# Mutating a minibinder against a catfish fatty-acid binding protein

The target is a cytosolic fatty-acid binding protein domain-containing protein from Siluroidei.

Target sequence: MEAFFASWKFVKCENFDDYLKAIGLNDELRSIANVIKPVFTFSQEDDIVVIKTQTVINEHESRFRLGEEFDDKANDGRVCKTIITLDGDKLIQVQKWDSSEATTVREIQDGKLIMVRKCSFVNKTEGL

Starting binder: PNFAFSALFILEQLAELFKKELKKNPNDEKIRKRLEKAMAAIEKAKKKLASMLVTEPEEFEREQ

Here is the predicted structure of the unmutated complex.
């Protein structure tokens, strides 16, 4: 768990701008979007893990114990049931809402935080 | 390529920004149009993510 205790900044790549174009952002909106740089900070206070997300616009903080379910907000503001566990070197986040589930796997590779998200159901717009 | 997690987060941040600006200037049509375009992009990104079961790895670099 200690390897995750740092501040982590999203590494933007050339394909990210192409993705924003594909979903319909014009040049002006893409310019604004490309200035938004989320920073994730992992820390621990006793047995409480704290994940803070910061941008120039706002700040959000999640506080939890590993293996204990808690309420958290998804990116769209929807409250979901979340559990975060440590499986070897990997931090496993499972979020549940309605009949949907999303799994996010984080690990440290060569000093970088690598994140992959997997959804366990299909074709449900509310299930993100 | 799939940046759905980071893209949705950033798009939601754009919408939040424009909602705040619109509160300050409720009759500004330029801000309202920006918000509408951001919300449309959010819906497109959500639909794309829902049709994809696994995202490509997204990388974050240590700041400190």
């Amino acid at each position: 768990m200690e390897a995750f205790f740092a501040s982590w900044k999203f590494v933007k790549c050339e394909n990210f701008d192409d993705y924003l174009k594909a979903i319909g952002l014009n040049d002006e909106l893409r310019s604004i979007a490309n200035v938004i740089k989320p920073v994730f900070t992992f820390s621990q206070e006793d047995d409480i893990v704290v994940i803070k997300t910061q941008t120039v616009i706002n700040e959000h903080e999640s506080r939890f114990r590993l293996g204990e379910e808690f309420d958290d907000k998804a990116n769209d503001g929807r409250v979901c049931k979340t559990i975060i566990t440590l499986d070897g070197d990997k931090l496993i986040q499972v979020q549940k809402w309605d009949s949907s589930e999303a799994t996010t796997v984080r690990e440290i590779q060569d000093g970088k935080l690598i994140m992959v998200r997997k959804c366990s159901f299909v074709n449900k717009t509310e299930g993100l | 390529p799939n940046f759905a997690f980071s893209a949705l987060f950033i798009l939601e941040q754009l919408a939040e920004l424009f909602k705040k600006e619109l509160k300050k200037n409720p009759n500004d049509e330029k801000i309202r149009k920006r918000l509408e375009k951001a919300m449309a992009a959010i819906e497109k990104a959500k639909k794309k993510l829902a049709s994809m079961l696994v995202t490509e790895p997204e990388e974050f670099e240590r700041e400190q």

Every structure and binding outcome here was computed, and nothing was measured.

## 1. I10D/A38L/L49A

In the binder's first helix, I10 lay against target F16, A33, I36 and P38. In its second, A38 grazed target L29 and L49 had no stable partner. By the model's reckoning, this candidate was a far weaker binder than the starting design, which remained the parent. No reliable pose emerged. Burying aspartate among nonpolar residues was a likely cause, though no mutation was tested alone.

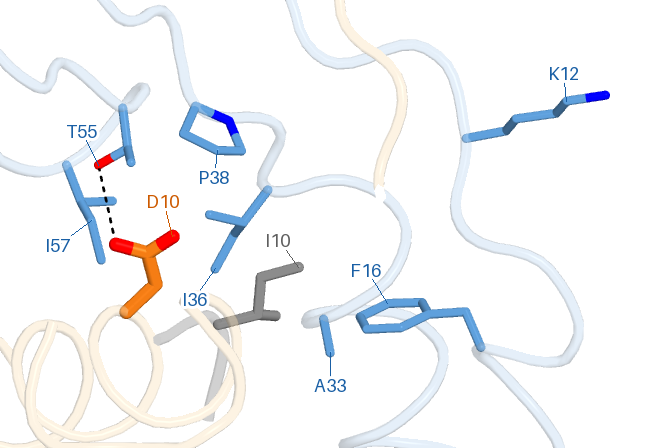
Binder I10D near target F16, A33, I36 and P38, with the old side chain gray, the new one orange and target residues blue. Dashes in these pictures mark polar contacts in a single prediction; a bond that most other predictions lack is treated as absent in the text.

## 2. A7G/L14K/R34A

Binder A7 touched target F16 and Y19, L14 met target I32, A33 and I36, and R34 formed a salt bridge with target E28. Predicted binding trailed far behind the parent's, again without a dependable pose. Glycine may have loosened the helix, lysine brought charge to a greasy patch, and alanine could not keep the salt bridge.

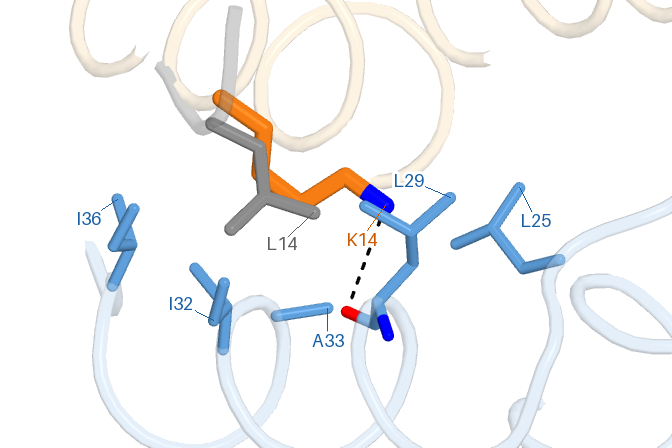
Binder L14K near target I32, A33 and I36.

## 3. K37L/F60T

K37, in the binder's second helix, brushed target N26 and L29, while F60, on its strand, nestled among target W8, K9, F10, F40, L113 and M115. Bearing these mutations, the binder was predicted to bind less strongly. L37 touched target L29, but T60 held no lasting contact and other strand contacts disappeared. Threonine was probably too small and polar to anchor the strand.

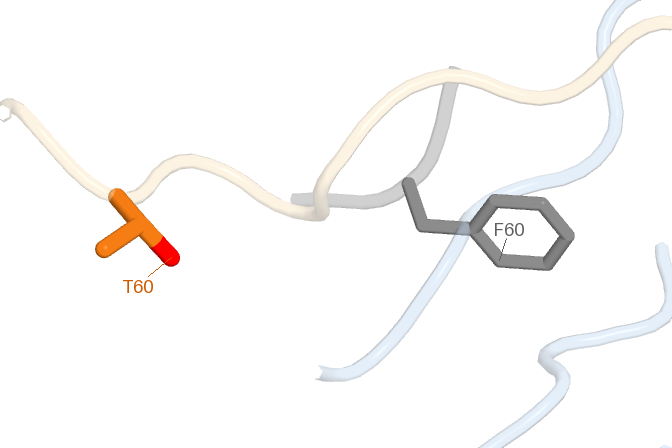
Binder F60T, with the old binder laid onto the new pose and no target residue close enough to draw.

## 4. S6Y/E21L

Both positions lay in the binder's first helix, where S6 touched target F10 and E21 had no regular partner. The model rated this candidate a stronger binder, and it became the parent. Y6 reached target F10, F16 and P38, while L21 stayed off the interface. The aromatic ring plausibly filled nonpolar space that serine had left empty.

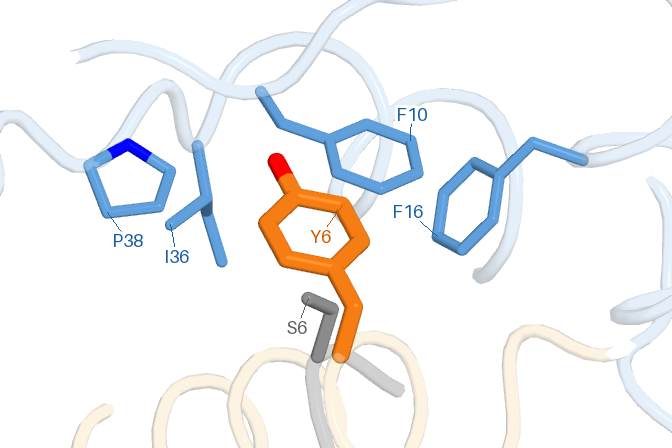
Binder S6Y near target F10, F16 and P38.

## 5. F3P/R62P

F3, in the binder's opening loop, contacted target F10, C13, N15, F16 and Y19, and R62, at the strand's end, touched target W8 and its neighborhood. Computed binding surpassed the parent's, and both mutations were carried forward. P3 kept target N15, F16 and Y19, P62 kept W8, and binder Y6 gained target C13. The prolines' smaller footprints did not explain the gain, though they may have stiffened the chain's ends.

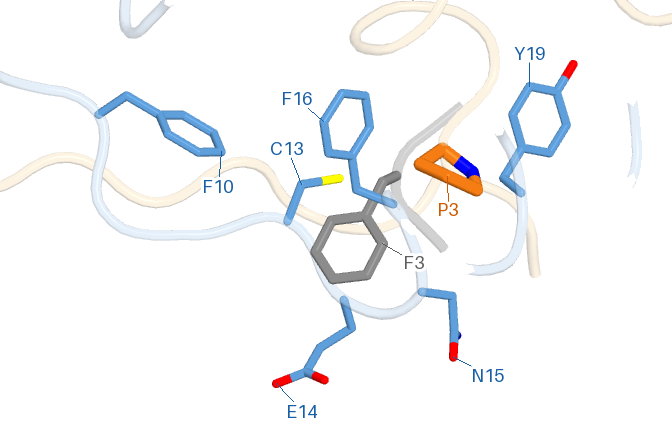
Binder F3P near target C13, N15, F16 and Y19.

## 6. L53P/T55E/P57E

Along the binder's strand and the loop before it, L53 and T55 made backbone hydrogen bonds with target C119 and R117 respectively, and P57 rested on target V116. With these mutations, the binder was expected to bind more strongly, and it became the parent.

P53 only skimmed target C119, E55 lay against target K118, and E57 added a backbone hydrogen bond with target E14. Binder V54 and E56 now paired with target C119 and R117. Replacing proline 57, which lacks a backbone NH, may have helped the strand settle into this arrangement.

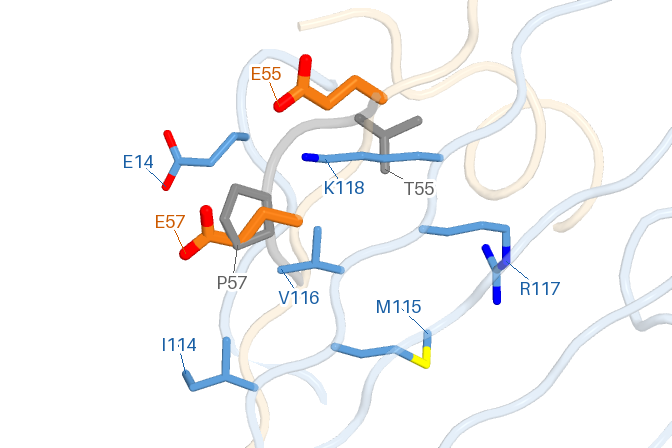
Binder P57E and T55E near target E14, V116, R117 and K118.

## 7. P1I/E16Q/K48E

Binder P1 hydrogen-bonded through its backbone to target N15, E16 touched target I57, and K48 grazed target Y19, A22 and I23. The model judged this candidate weaker than the parent. I1 kept its bond, while Q16 and E48 added hydrogen bonds to target N58 and Y19 respectively. The contacts offered no clear explanation, and the new bonds may simply have replaced bonds to water.

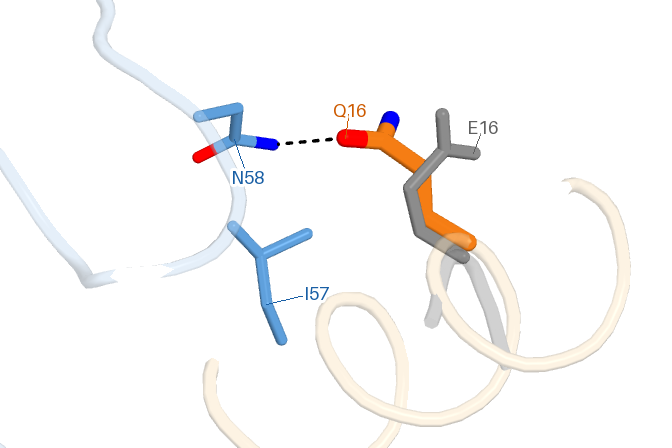
Binder E16Q near target I57 and N58.

## 8. F5R/A41I

F5, early in the binder's first helix, sat among target D76, R78, W97, R117, C119 and F121. Binder A41 lightly touched target I23 and L25. Predicted binding fell short of the parent's. I41 fitted against target I23, G24 and L25, but R5 lost target W97 and F121 and approached R117. Lost aromatic packing and repulsion between the arginines were the likely costs.

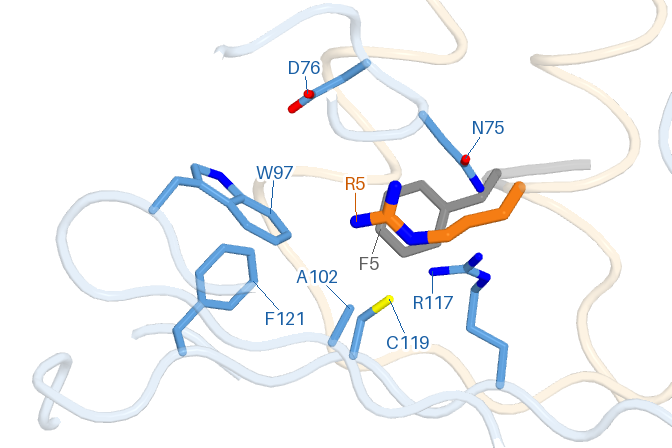
Binder F5R near target W97, R117 and F121.

## 9. E59I/E61H

On the binder's strand, E59 paired with the backbone of target V11 and K12 and formed a salt bridge with K112, while E61 paired with target K9. Carrying these mutations, the binder had about the same predicted strength, and the parent was retained. The salt bridge vanished but these backbone bonds survived, suggesting that they mattered more than charge here.

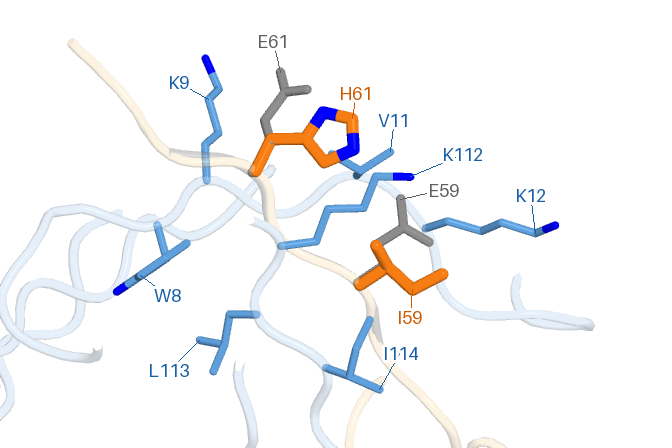
Binder E59I and E61H near target K9, V11, K12 and K112.

## 10. K37D/F60L

Binder K37 touched target L29, and F60 occupied the pocket around target W8, F10 and F40. By the model's reckoning, this candidate bound about as well as the parent, which stayed in place. D37 hydrogen-bonded to target N26, and L60 kept all of phenylalanine's partners. The pocket apparently needed nonpolar bulk more than an aromatic ring.

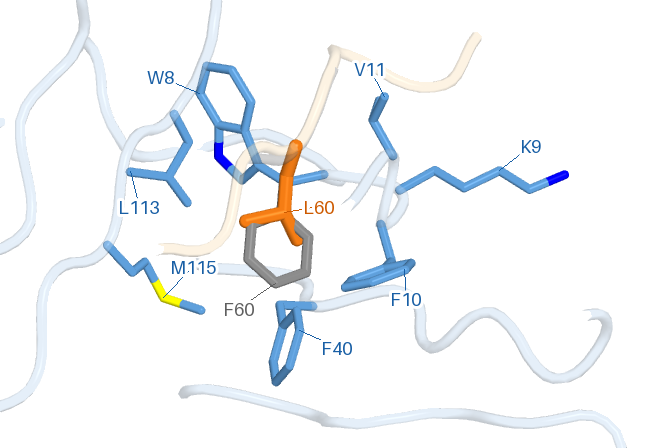
Binder F60L near target W8, F10, F40 and M115.

## 11. F9W/K37I/E58V

Binder F9 met target P38, N75 and D76, K37 touched target L29, and E58, mid-strand, formed a salt bridge with target R117. Computed binding lagged far behind the parent's. W9 traded target D76 for T55, I37 kept L29, and V58 lost the salt bridge. Binder F5 also lost target D76, R78 and W97. The missing charge or the bulkier tryptophan could have unsettled that region.

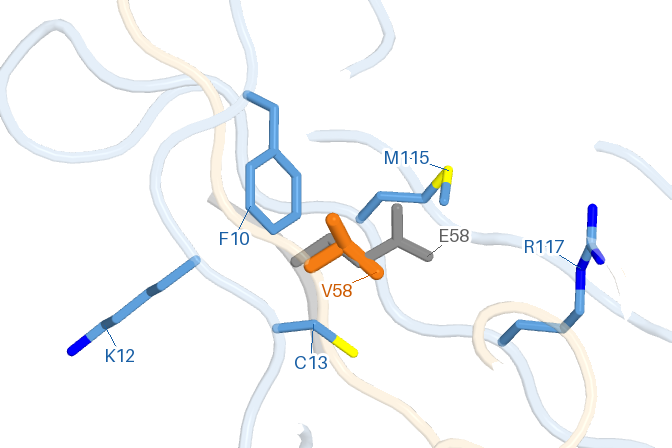
Binder E58V near target F10, C13, M115 and R117.

## 12. P1K/K37N/E58D

Binder P1 and K37 contacted target N15 and L29 respectively, while E58 touched target C13 and M115 besides bridging to R117. So mutated, the binder was predicted to bind less strongly. K1 kept its backbone bond and N37 added hydrogen bonds around target N26, but D58 retained only its backbone pairing. Aspartate seemed too short to reach target R117, and binder F5 again lost target W97.

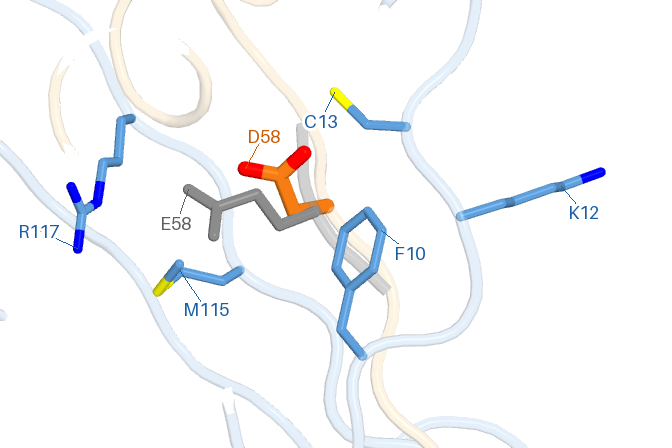
Binder E58D near target C13, M115 and R117.

## 13. E57I/E61P

Binder E57 and E61 made backbone hydrogen bonds with target E14 and K9 respectively. The model ranked this candidate far below the parent as a binder. I57 lost target E14 and kept V116, while P61 still bonded to target K9. The lost pairing was not a full explanation, since candidate 9 had tolerated it. Proline may also have strained the strand.

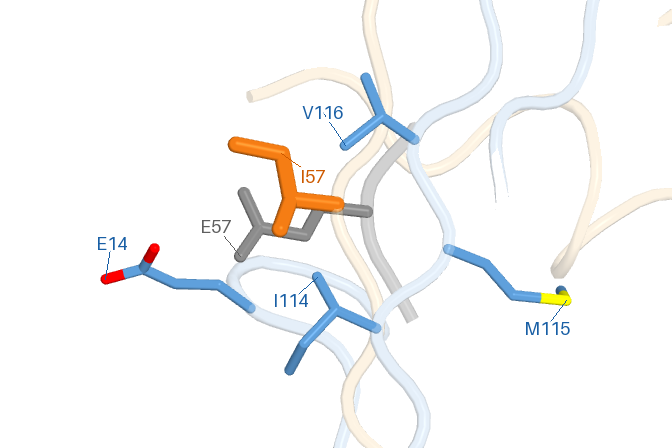
Binder E57I near target E14 and V116.

## 14. L14I/L49F/F60V

Binder L14 lay on target I32, A33 and I36, L49 touched target F121, and F60 filled its pocket. Predicted binding trailed the parent's. I14 lost target I36, F49 shifted to target W97 and C119, and V60 no longer reached target M115. Valine may have underfilled a pocket that leucine had satisfied, though the other mutations could have contributed.

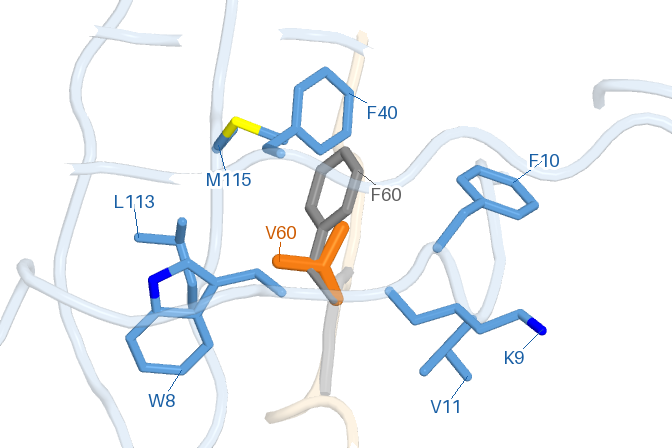
Binder F60V near target W8, F10, F40 and M115.

## 15. A4S/I10V/E63V

Binder A4 touched target Y19, I10 met target F16, A33 and I36, and E63, past the strand, paired with target S7. Bearing these mutations, the binder was expected to bind far less strongly. All three positions kept their partners, and V63 added target W8 and K9, so these contacts did not explain the drop. Serine and valine may have weakened the first helix, and binder P1 and P3 did lose contacts at target N15.

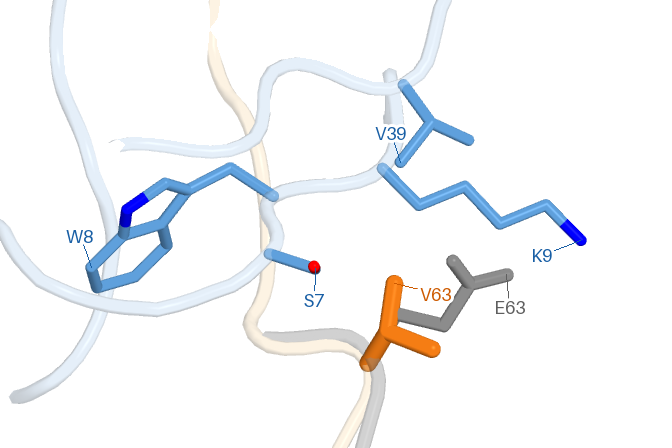
Binder E63V near target S7, W8 and K9.

## 16. Y6L/E56W

Binder Y6 lay against target F10, C13, F16 and P38, while E56 made both a backbone bond and a salt bridge with target R117. By the model's reckoning, this candidate was far weaker than the parent. L6 lost target C13, and W56 exchanged the salt bridge for packing against target R117, C119 and L128. Either the lost tyrosine ring or the lost charge could have been responsible.

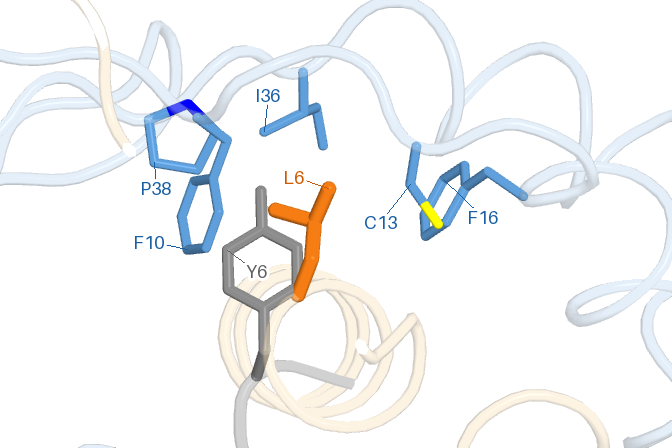
Binder Y6L near target F10, C13, F16 and P38.

## The resulting design

Candidate 6 was the best overall, carrying F3P/S6Y/E21L/L53P/T55E/P57E/R62P. Its interface was modelled with confidence, and its predicted binding far exceeded the starting design's.

Final binder: PNPAFYALFILEQLAELFKKLLKKNPNDEKIRKRLEKAMAAIEKAKKKLASMPVEEEEEFEPEQ

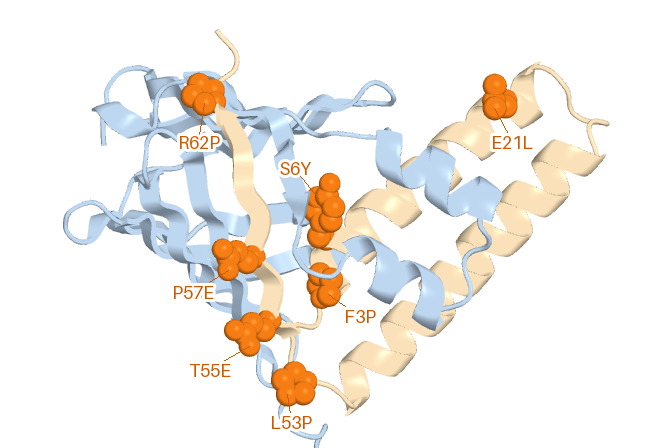
The final complex, with the target pale blue, the binder pale orange and side chains that differ from the start as orange spheres.

## What this target wants

Since mutations always came in groups, preferences at single positions remain inferences. In the binder's first helix, the predictions favor aromatic residues at 5, facing target W97 and F121, and at 6, facing target F10 and F16. They also favor isoleucine at 10 and leucine at 14, against target A33 and I36.

Along the binder's strand, they favor continuous backbone pairing, glutamates at 56 and 58 reaching target R117, and phenylalanine or leucine at 60. Glutamate at 57 and prolines at 3, 53 and 62 accompanied predicted gains, while 59 and 61 tolerated some change.

The predictions argue against charge at binder positions 10 and 14, arginine at 5, smaller side chains at 58 or 60, and possibly proline at 61.